# Side-chain replacements in an antibody Fv directed at RlpA

The starting design is an antibody Fv modelled against the endolytic peptidoglycan transglycosylase RlpA from Hyphomicrobiales. All structures and effects described here come from computation, with no experimental measurement.

Target sequence: MTQITHRAPAATLLLLALGLAACGSGPRQCGKASWYELTSRTASGEYANPEAMTAAHRSLPFGTKVEVQNLRNGRTAVVRINDRGPYGGGRVIDVTRAAADRLGFRRDGIAPVRIRALSGGELRGGSC

Starting design: VH: QITLKESGPTLVKPTQTLTLTCTFSGFSLSTYRVAVSWIRQPPGKALEWLASIYWDDDIDYNPSLKSRLTVTKDTSKNQVVLTMTNMDPVDTATYYCARNSGRPFSYWGQGTLVTVSS VL: DIQMTQSPSSLSTSVGDRVTITCRASQDIDGALAWYQQKPGKAPKLLIYDASKLQSGVASRFSGSGSGTDFTFTISSLQPEDVATYFCQQDSDNPITFGQGTKLEIK

Structure prediction before any mutation:
């Protein structure tokens, strides 16, 4: 219950629980990920680099760090949001080639994933 | 100019299989983020999404109809084909194909009315 | 499935009036909401995407707002050519779902 985290012995708990994204708690989004190797200018204004650990997300602020977990194999990677998209139901993130290699789905082209924001962005929509 | 056009039979009998072809021009289904979708609208009723087929060969089906639907693509012909089995009079609708890429359905075919009756 | 409920189901008003149509999602869809215009016998036309972004070539009298579950579509000054049915659509989750529509008429 959220009451426990905010009460007695609250002195030890309250504000630091917010920083404990390390526990894996917090809003998550599930859906499909794809990957790209474009080098064109992204929506953030920086040029895409297929070797960087970056990604496109529909709404998270640029610069947000996101943990991506490939649900087929359990692998994880952290990416920084620098672009917009994807659009269409059930798609939640598009990652660079390097991130897809780290996550183990580059050959498959697509993977079921769970994502969570590691910084101040809030994830909404998408079912888990 | 991006265009899409639906073709196929306009009258089918109950239990028959419907096959519709979406022929499009002005884009390739191999282009990153491109999807072509099938959407239907019974007369006087809301739109119902049926399926989407993506540039990366993935296909999403409406779960309520998934057992009756098959979508295929031929990228070299700029075609997407919908097959829907076991047609029933309640499936009477205008069937559209539409494209999305970076935005929701921004390009639509004119639609084709399919009537299911004996 | 995410249900999209529009209000009102029909609306009759005068040229020059401000029109407001609402759409409610049965769960949080962030900003994954589009608005379409459909005239009889025609395919839908996309007007607004991502809740508030105006599609290219669409008149500026059309606008959208909202996030989460509650969304509003506005025509600032109704024109005769705006007689149509208007639909909302979410693409946050599959299946993609549409509102039942709002039929807009001129008195």
């Amino acid at each position: 219950m959220t009451q426990i985290t905010h009460r007695a012995p609250a002195a030890t708990l309250l504000l630091l629980a917010l920083g404990l994204a390390a526990c894996g708690s917090g809003p998550r989004q599930c859906g499909k990920a794809s990957w790209y190797e474009l080098t064109s200018r992204t929506a953030s204004g920086e040029y895409a680099n297929p070797e960087a650990m970056t990604a496109a997300h529909r709404s998270l602020p640029f610069g947000t760090k996101v943990e991506v977990q490939n649900l087929r194999n359990g692998r994880t990677a952290v990416v920084r949001i620098n672009d917009r998209g994807p659009y269409g139901g059930g798609r939640v993130i598009d990652v660079t080639r390097a991130a897809a290699d780290r996550l183990g789905f580059r050959r498959d082209g697509i993977a079921p994933v769970r994502i969570r924001a590691l910084s101040g962005g809030e994830l909404r929509g998408g079912s888990c | 100019q991006i265009t899409l056009k639906e073709s196929g039979p306009t009258l089918v009998k109950p239990t028959q299989t419907l096959t519709l072809t979406c022929t499009f021009s002005g884009f390739s289904l191999s282009t990153y983020r491109v999807a072509v979708s099938w959407i239907r609208q019974p007369p006087g009723k809301a739109l119902e999404w049926l399926a989407s087929i993506y540039w990366d060969d993935d296909i999403d089906y409406n779960p309520s109809l998934k057992s009756r639907l098959t979508v295929t693509k031929d990228t070299s012909k700029n075609q997407v084909v919908l097959t829907m089995t076991n047609m029933d009079p309640v499936d009477t609708a205008t069937y559209y194909c539409a494209r999305n890429s970076g935005r929701p359905f921004s390009y639509w075919g004119q639609g084709t009315l399919v009537t299911v009756s004996s | 499935d995410i249900q999209m409920t529009q209000s009102p189901s029909s609306l009759s008003t005068s040229v020059g009036d401000r029109v407001t149509i609402t759409c409610r999602a049965s769960q949080d869809i962030d900003g994954a909401l589009a608005w379409y215009q459909q005239k009889p016998g025609k395919a839908p036309k996309l007007l607004i995407y991502d809740a508030s972004k105006l599609q290219s070539g669409v008149a500026s009298r059309f606008s959208g707002s909202g996030s989460g579950t509650d969304f509003t579509f506005t025509i600032s000054s109704l024109q005769p050519e705006d007689v149509a049915t208007y639909f909302c659509q979410q693409d946050s989750d599959n299946p993609i779902t549409f509102g039942q529509g709002t039929k807009l008429e001129i008195k």

Antibody residues are marked HC (heavy chain) or LC (light chain) and numbered sequentially along each chain; unmarked residues belong to the target.

The Fv sits across strands and glycine-rich loops. HC Asp56, HC Asp58 and HC Asp60 face the target's Lys32 and Arg91, while HC Tyr32 and HC Arg33 meet Asp94. Light-chain aspartates pair with Arg58 and Arg124, and CDR-L3 lies along the backbone of Gly89 and Gly126. Each step is compared with the current lead, initially this design.

## 1. LC S92I

LC Ser92, in CDR-L3, hydrogen-bonds to the backbone of Gly126. With isoleucine in its place, the design is predicted to bind far better and becomes the current lead. LC Ile92 rests against Gly125, while the serine's bond and a backbone bond from LC Asp91 to Gly89 disappear. Glycine leaves its backbone exposed, and covering that surface probably outweighs the lost bonds.

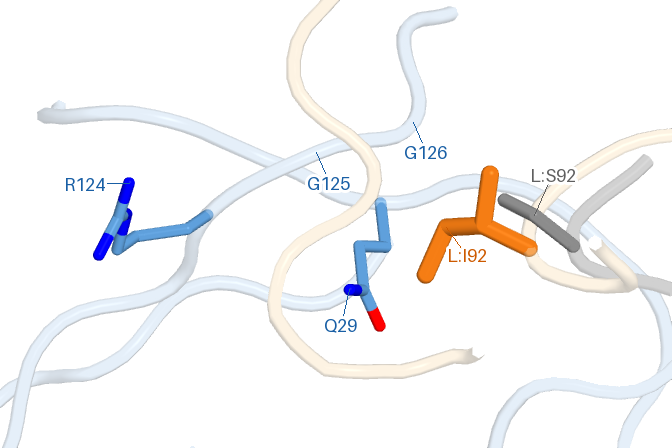
LC S92I near Arg124, Gly125 and Gly126, with the old side chain gray, the new one orange and target residues blue. In every panel, a dashed line is a polar contact in that particular model; the text counts only contacts that most of the models share.

## 2. HC Y32F

In CDR-H1, HC Tyr32 contacts Tyr36, Leu38 and Asp94, hydrogen-bonding to the last. The calculation favors phenylalanine, which is carried forward. The ring stays against Tyr36 and Asp94 without the bond, suggesting that the hydroxyl does not repay the cost of shedding its water.

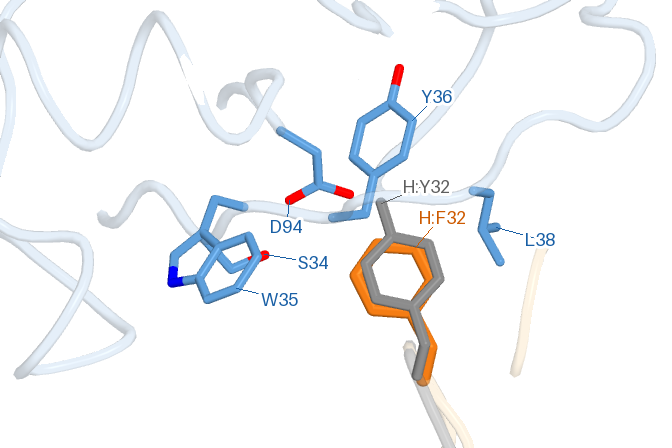
HC Y32F beside Tyr36, Leu38 and Asp94.

## 3. HC D58I

HC Asp58, in CDR-H2, forms salt bridges with Lys32 and Arg91 and lies against Ile110. Isoleucine is strongly disfavored by the calculation, so the lead stands. Only the Ile110 contact survives, and hydrophobic packing apparently cannot replace a carboxylate between positive side chains.

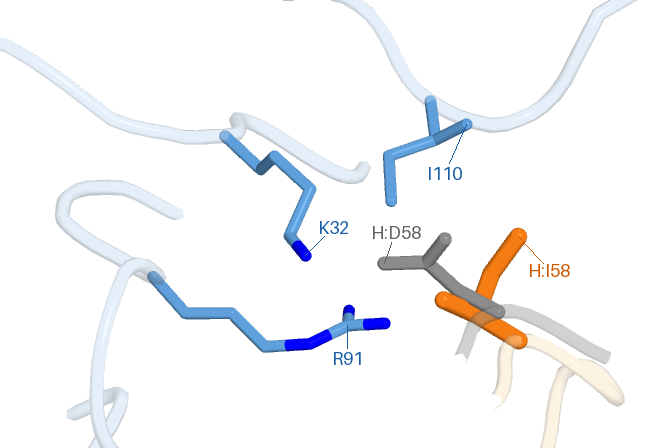
HC D58I among Lys32, Arg91 and Ile110.

## 4. HC D58G and LC D30L

Glycine removes the HC Asp58 side chain that bridges Lys32 and Arg91. Leucine replaces LC Asp30 of CDR-L1, which hydrogen-bonds to Ser59 and leans on Arg124. Predicted binding is far worse, and neither replacement is kept. The variant cannot be placed reliably on the target, so its contacts are unknown; the loss of negative charge facing a basic surface is a plausible cause.

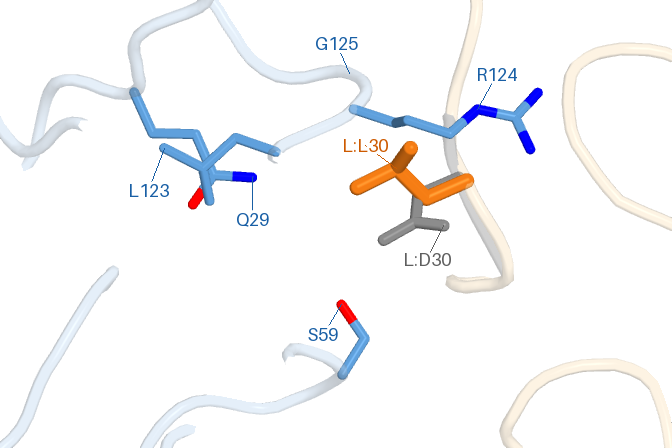
LC D30L near Ser59 and Arg124, with the variant laid onto the earlier design's pose.

## 5. LC D30Q and LC I92S

LC Asp30, beside Ser59 and Arg124, becomes glutamine, and LC Ile92, against Gly125, returns to serine. The pair is predicted to bind far worse and is set aside. LC Gln30 bonds to Ser59 and the Glu122 backbone but leaves Arg124, LC Ser92 only grazes Arg58 and Gly89, and LC Asp50 loses its salt bridge to Arg58. Step 1 suggests that removing the isoleucine explains much of the decline; the glutamine's share is unclear.

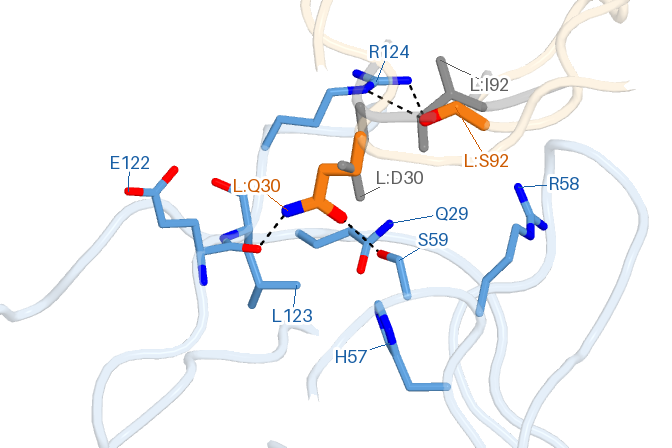
LC D30Q and LC I92S with Arg58, Ser59, Glu122 and Arg124.

## 6. HC D60I and LC D30I

Isoleucines replace HC Asp60, a CDR-H2 salt-bridge partner of Lys32, and LC Asp30, the neighbor of Ser59 and Arg124. The calculation heavily disfavors the combination, leaving the lead unchanged. No dependable binding geometry emerges. Nonpolar side chains probably suit these polar surroundings poorly, though neither replacement can be blamed alone.

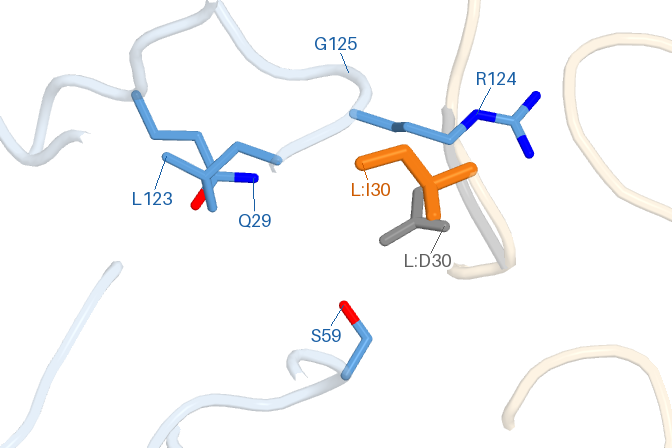
LC D30I near Ser59 and Arg124, superimposed on the earlier design's pose.

## 7. HC F32V and LC D91N

HC Phe32 lies against Tyr36 and Asp94, while LC Asp91 of CDR-L3 pairs with Arg58 and bonds to the backbone of Gly88 and Gly89. With valine and asparagine, respectively, the Fv is predicted to bind far worse, and the lead is retained. The modelled placement is too uncertain to give contacts. Losing the aromatic ring, the charge opposite Arg58, or both could be responsible.

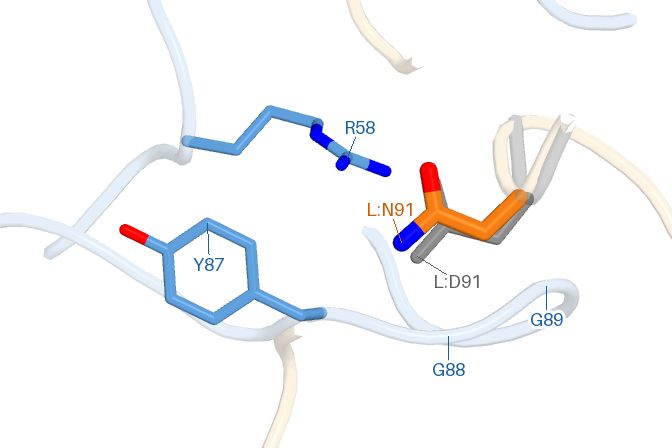
LC D91N near Arg58, Gly88 and Gly89, overlaid on the earlier design's pose.

## 8. LC D50I

LC Asp50, in CDR-L2, also forms a salt bridge with Arg58. Isoleucine here is strongly disfavored by the calculation and is not kept. It meets Tyr87, but the bridge is gone and LC Ile92 loses contact with Gly125. As in step 3, packing seems a poor exchange for a charge pair.

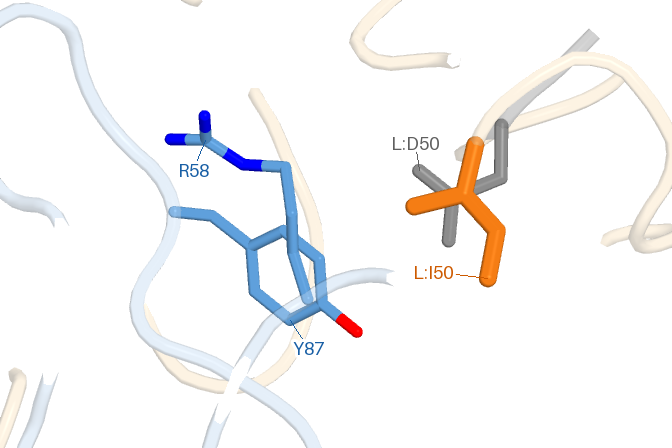
LC D50I beside Arg58 and Tyr87.

## 9. LC G31I and LC I96M

LC Gly31 in CDR-L1 has no consistent target contact, and LC Ile96 in CDR-L3 only brushes Gly89. The double replacement is predicted to bind better and becomes the current lead. LC Ile31 reaches Ser59, and LC Met96 covers Gly88 and Gly89. Elsewhere, LC Ser67 bonds to Arg124 and LC Ile92 gains a backbone bond to Gly90 and contact with Gly126, although LC Asp91 loses its backbone bond to Arg58. The longer side chains probably fill vacant space, but their contributions cannot be separated.

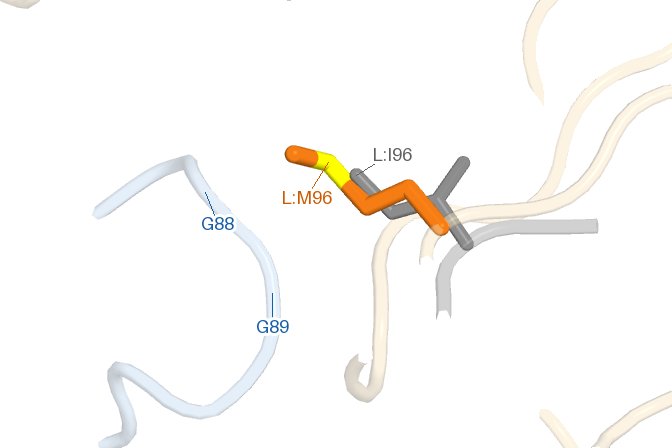
LC I96M with Gly88 and Gly89.

## 10. HC R103Q

HC Arg103, in CDR-H3, makes only glancing contact with Tyr87. Glutamine leaves predicted binding about the same and is not adopted. It engages Tyr87 just as lightly, suggesting a peripheral position, and added light-chain contacts with Arg58 bring no evident benefit.

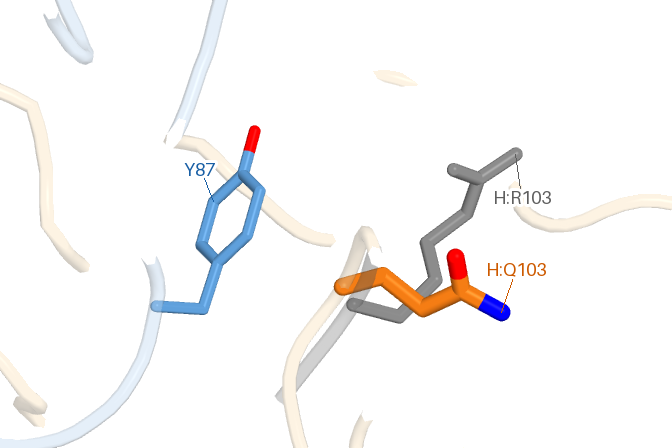
HC R103Q near Tyr87.

## 11. HC N100I and HC G102W

Also in CDR-H3, HC Asn100 scarcely reaches Tyr87 and Gly88, and HC Gly102 skims Tyr87. The calculation favors isoleucine and tryptophan together, and both enter the lead. HC Ile100 settles against Tyr87, HC Trp102 against Leu38, and HC Arg33 gains contact with Gly85. Burial of nonpolar surface is the likely benefit, credited to the pair.

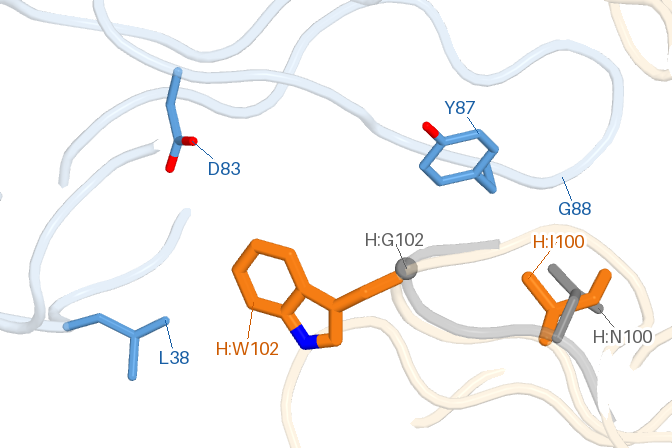
HC N100I and HC G102W with Leu38, Tyr87 and Gly88.

## 12. LC D28K

LC Asp28, in CDR-L1, lies against Arg124 and forms a salt bridge with it. Reversing the charge makes little predicted difference, and the lead keeps aspartate. Lysine only grazes Arg124, Gly125 and Gly126. The contacts do not explain this tolerance, though a bridge exposed to water may be worth little.

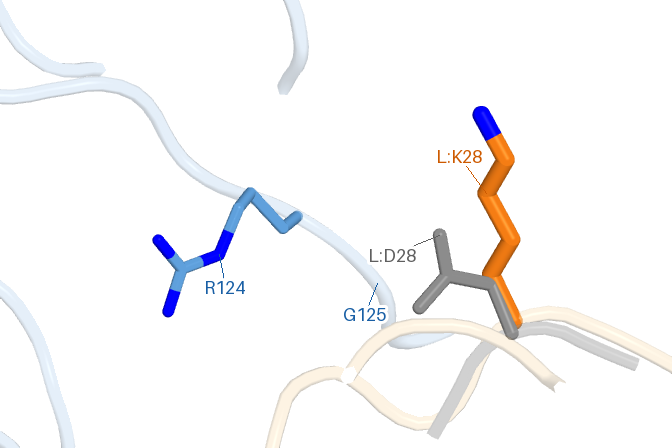
LC D28K beside Arg124 and Gly125.

## 13. HC Y54F

HC Tyr54, in CDR-H2, rests on Arg91. The calculation has no clear preference between it and phenylalanine, so tyrosine stays. The new ring keeps Arg91 and adds Gly88, implying that the hydroxyl is dispensable.

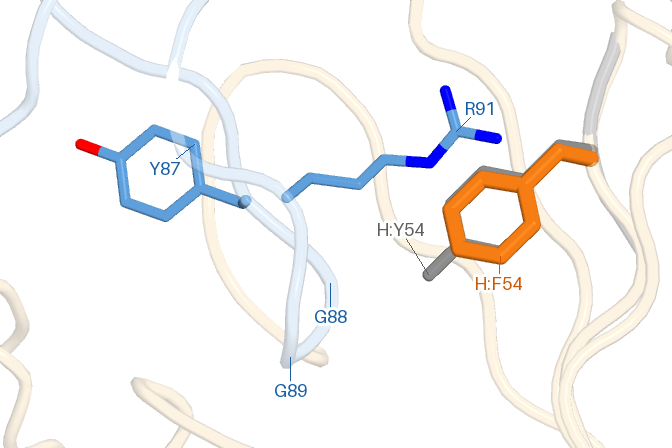
HC Y54F with Gly88 and Arg91.

## 14. HC R33H and LC N94Q

HC Arg33 of CDR-H1 pairs with Asp94, bonds to the Arg84 backbone and touches Gly85; LC Asn94 of CDR-L3 bonds to the Gly89 backbone. The variant is predicted to bind worse and is not carried forward. HC His33 contacts Pro86 and holds Asp94 by a hydrogen bond only, while LC Gln94 shifts its bond to Gly88. Despite new bonds from CDR-L3, HC Trp102 loses Leu38 and LC Ile92 loses Gly90 and Gly125. The missing salt bridge or the disturbed packing may account for the decline.

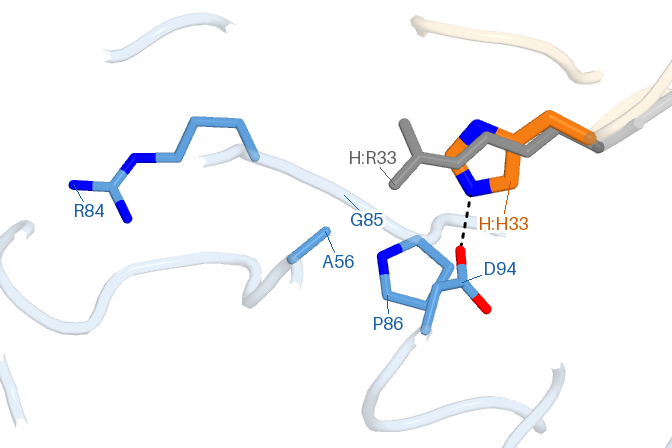
HC R33H among Arg84, Gly85, Pro86 and Asp94.

## The resulting design and the target's preferences

The best design is the lead from step 11, predicted to bind far better than the start. It carries HC Y32F, N100I and G102W with LC G31I, S92I and I96M.

Final design: VH: QITLKESGPTLVKPTQTLTLTCTFSGFSLSTFRVAVSWIRQPPGKALEWLASIYWDDDIDYNPSLKSRLTVTKDTSKNQVVLTMTNMDPVDTATYYCARISWRPFSYWGQGTLVTVSS VL: DIQMTQSPSSLSTSVGDRVTITCRASQDIDIALAWYQQKPGKAPKLLIYDASKLQSGVASRFSGSGSGTDFTFTISSLQPEDVATYFCQQDIDNPMTFGQGTKLEIK

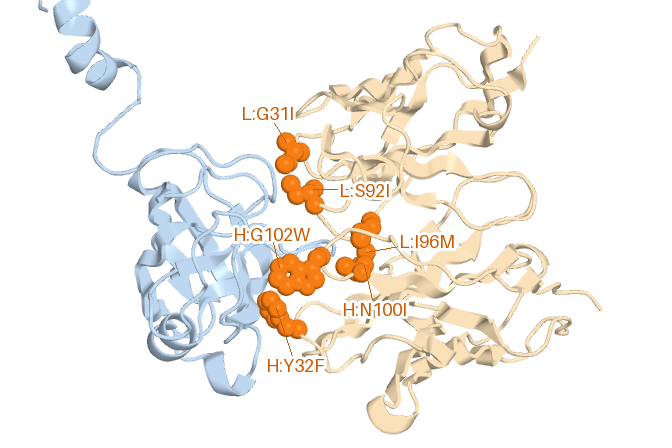
The final complex, with the target pale blue, the binder pale orange and side chains that differ from the start as orange spheres.

The predictions favor acidic side chains opposite Lys32, Arg91 and Arg58. The evidence is clearest for HC Asp58 and LC Asp50, where isoleucine alone is very costly. HC Asp60, LC Asp30 and LC Asp91, like HC Arg33 opposite Asp94, appear worth keeping, although they are replaced only in pairs. HC Arg103, HC Tyr54 and LC Asp28 tolerate the replacements tried.

Around these charges, the calculation favors nonpolar packing: isoleucine at LC 92 against Gly125, phenylalanine at HC 32 against Tyr36, and, as pairs, hydrophobic side chains at LC 31 and 96 and at HC 100 and 102 that reach Ser59, Gly88, Tyr87 and Leu38. The predicted route to better binding is to add such surface where contact is sparse, and to avoid gaining it at the expense of the salt bridges to Lys32, Arg58 and Arg91.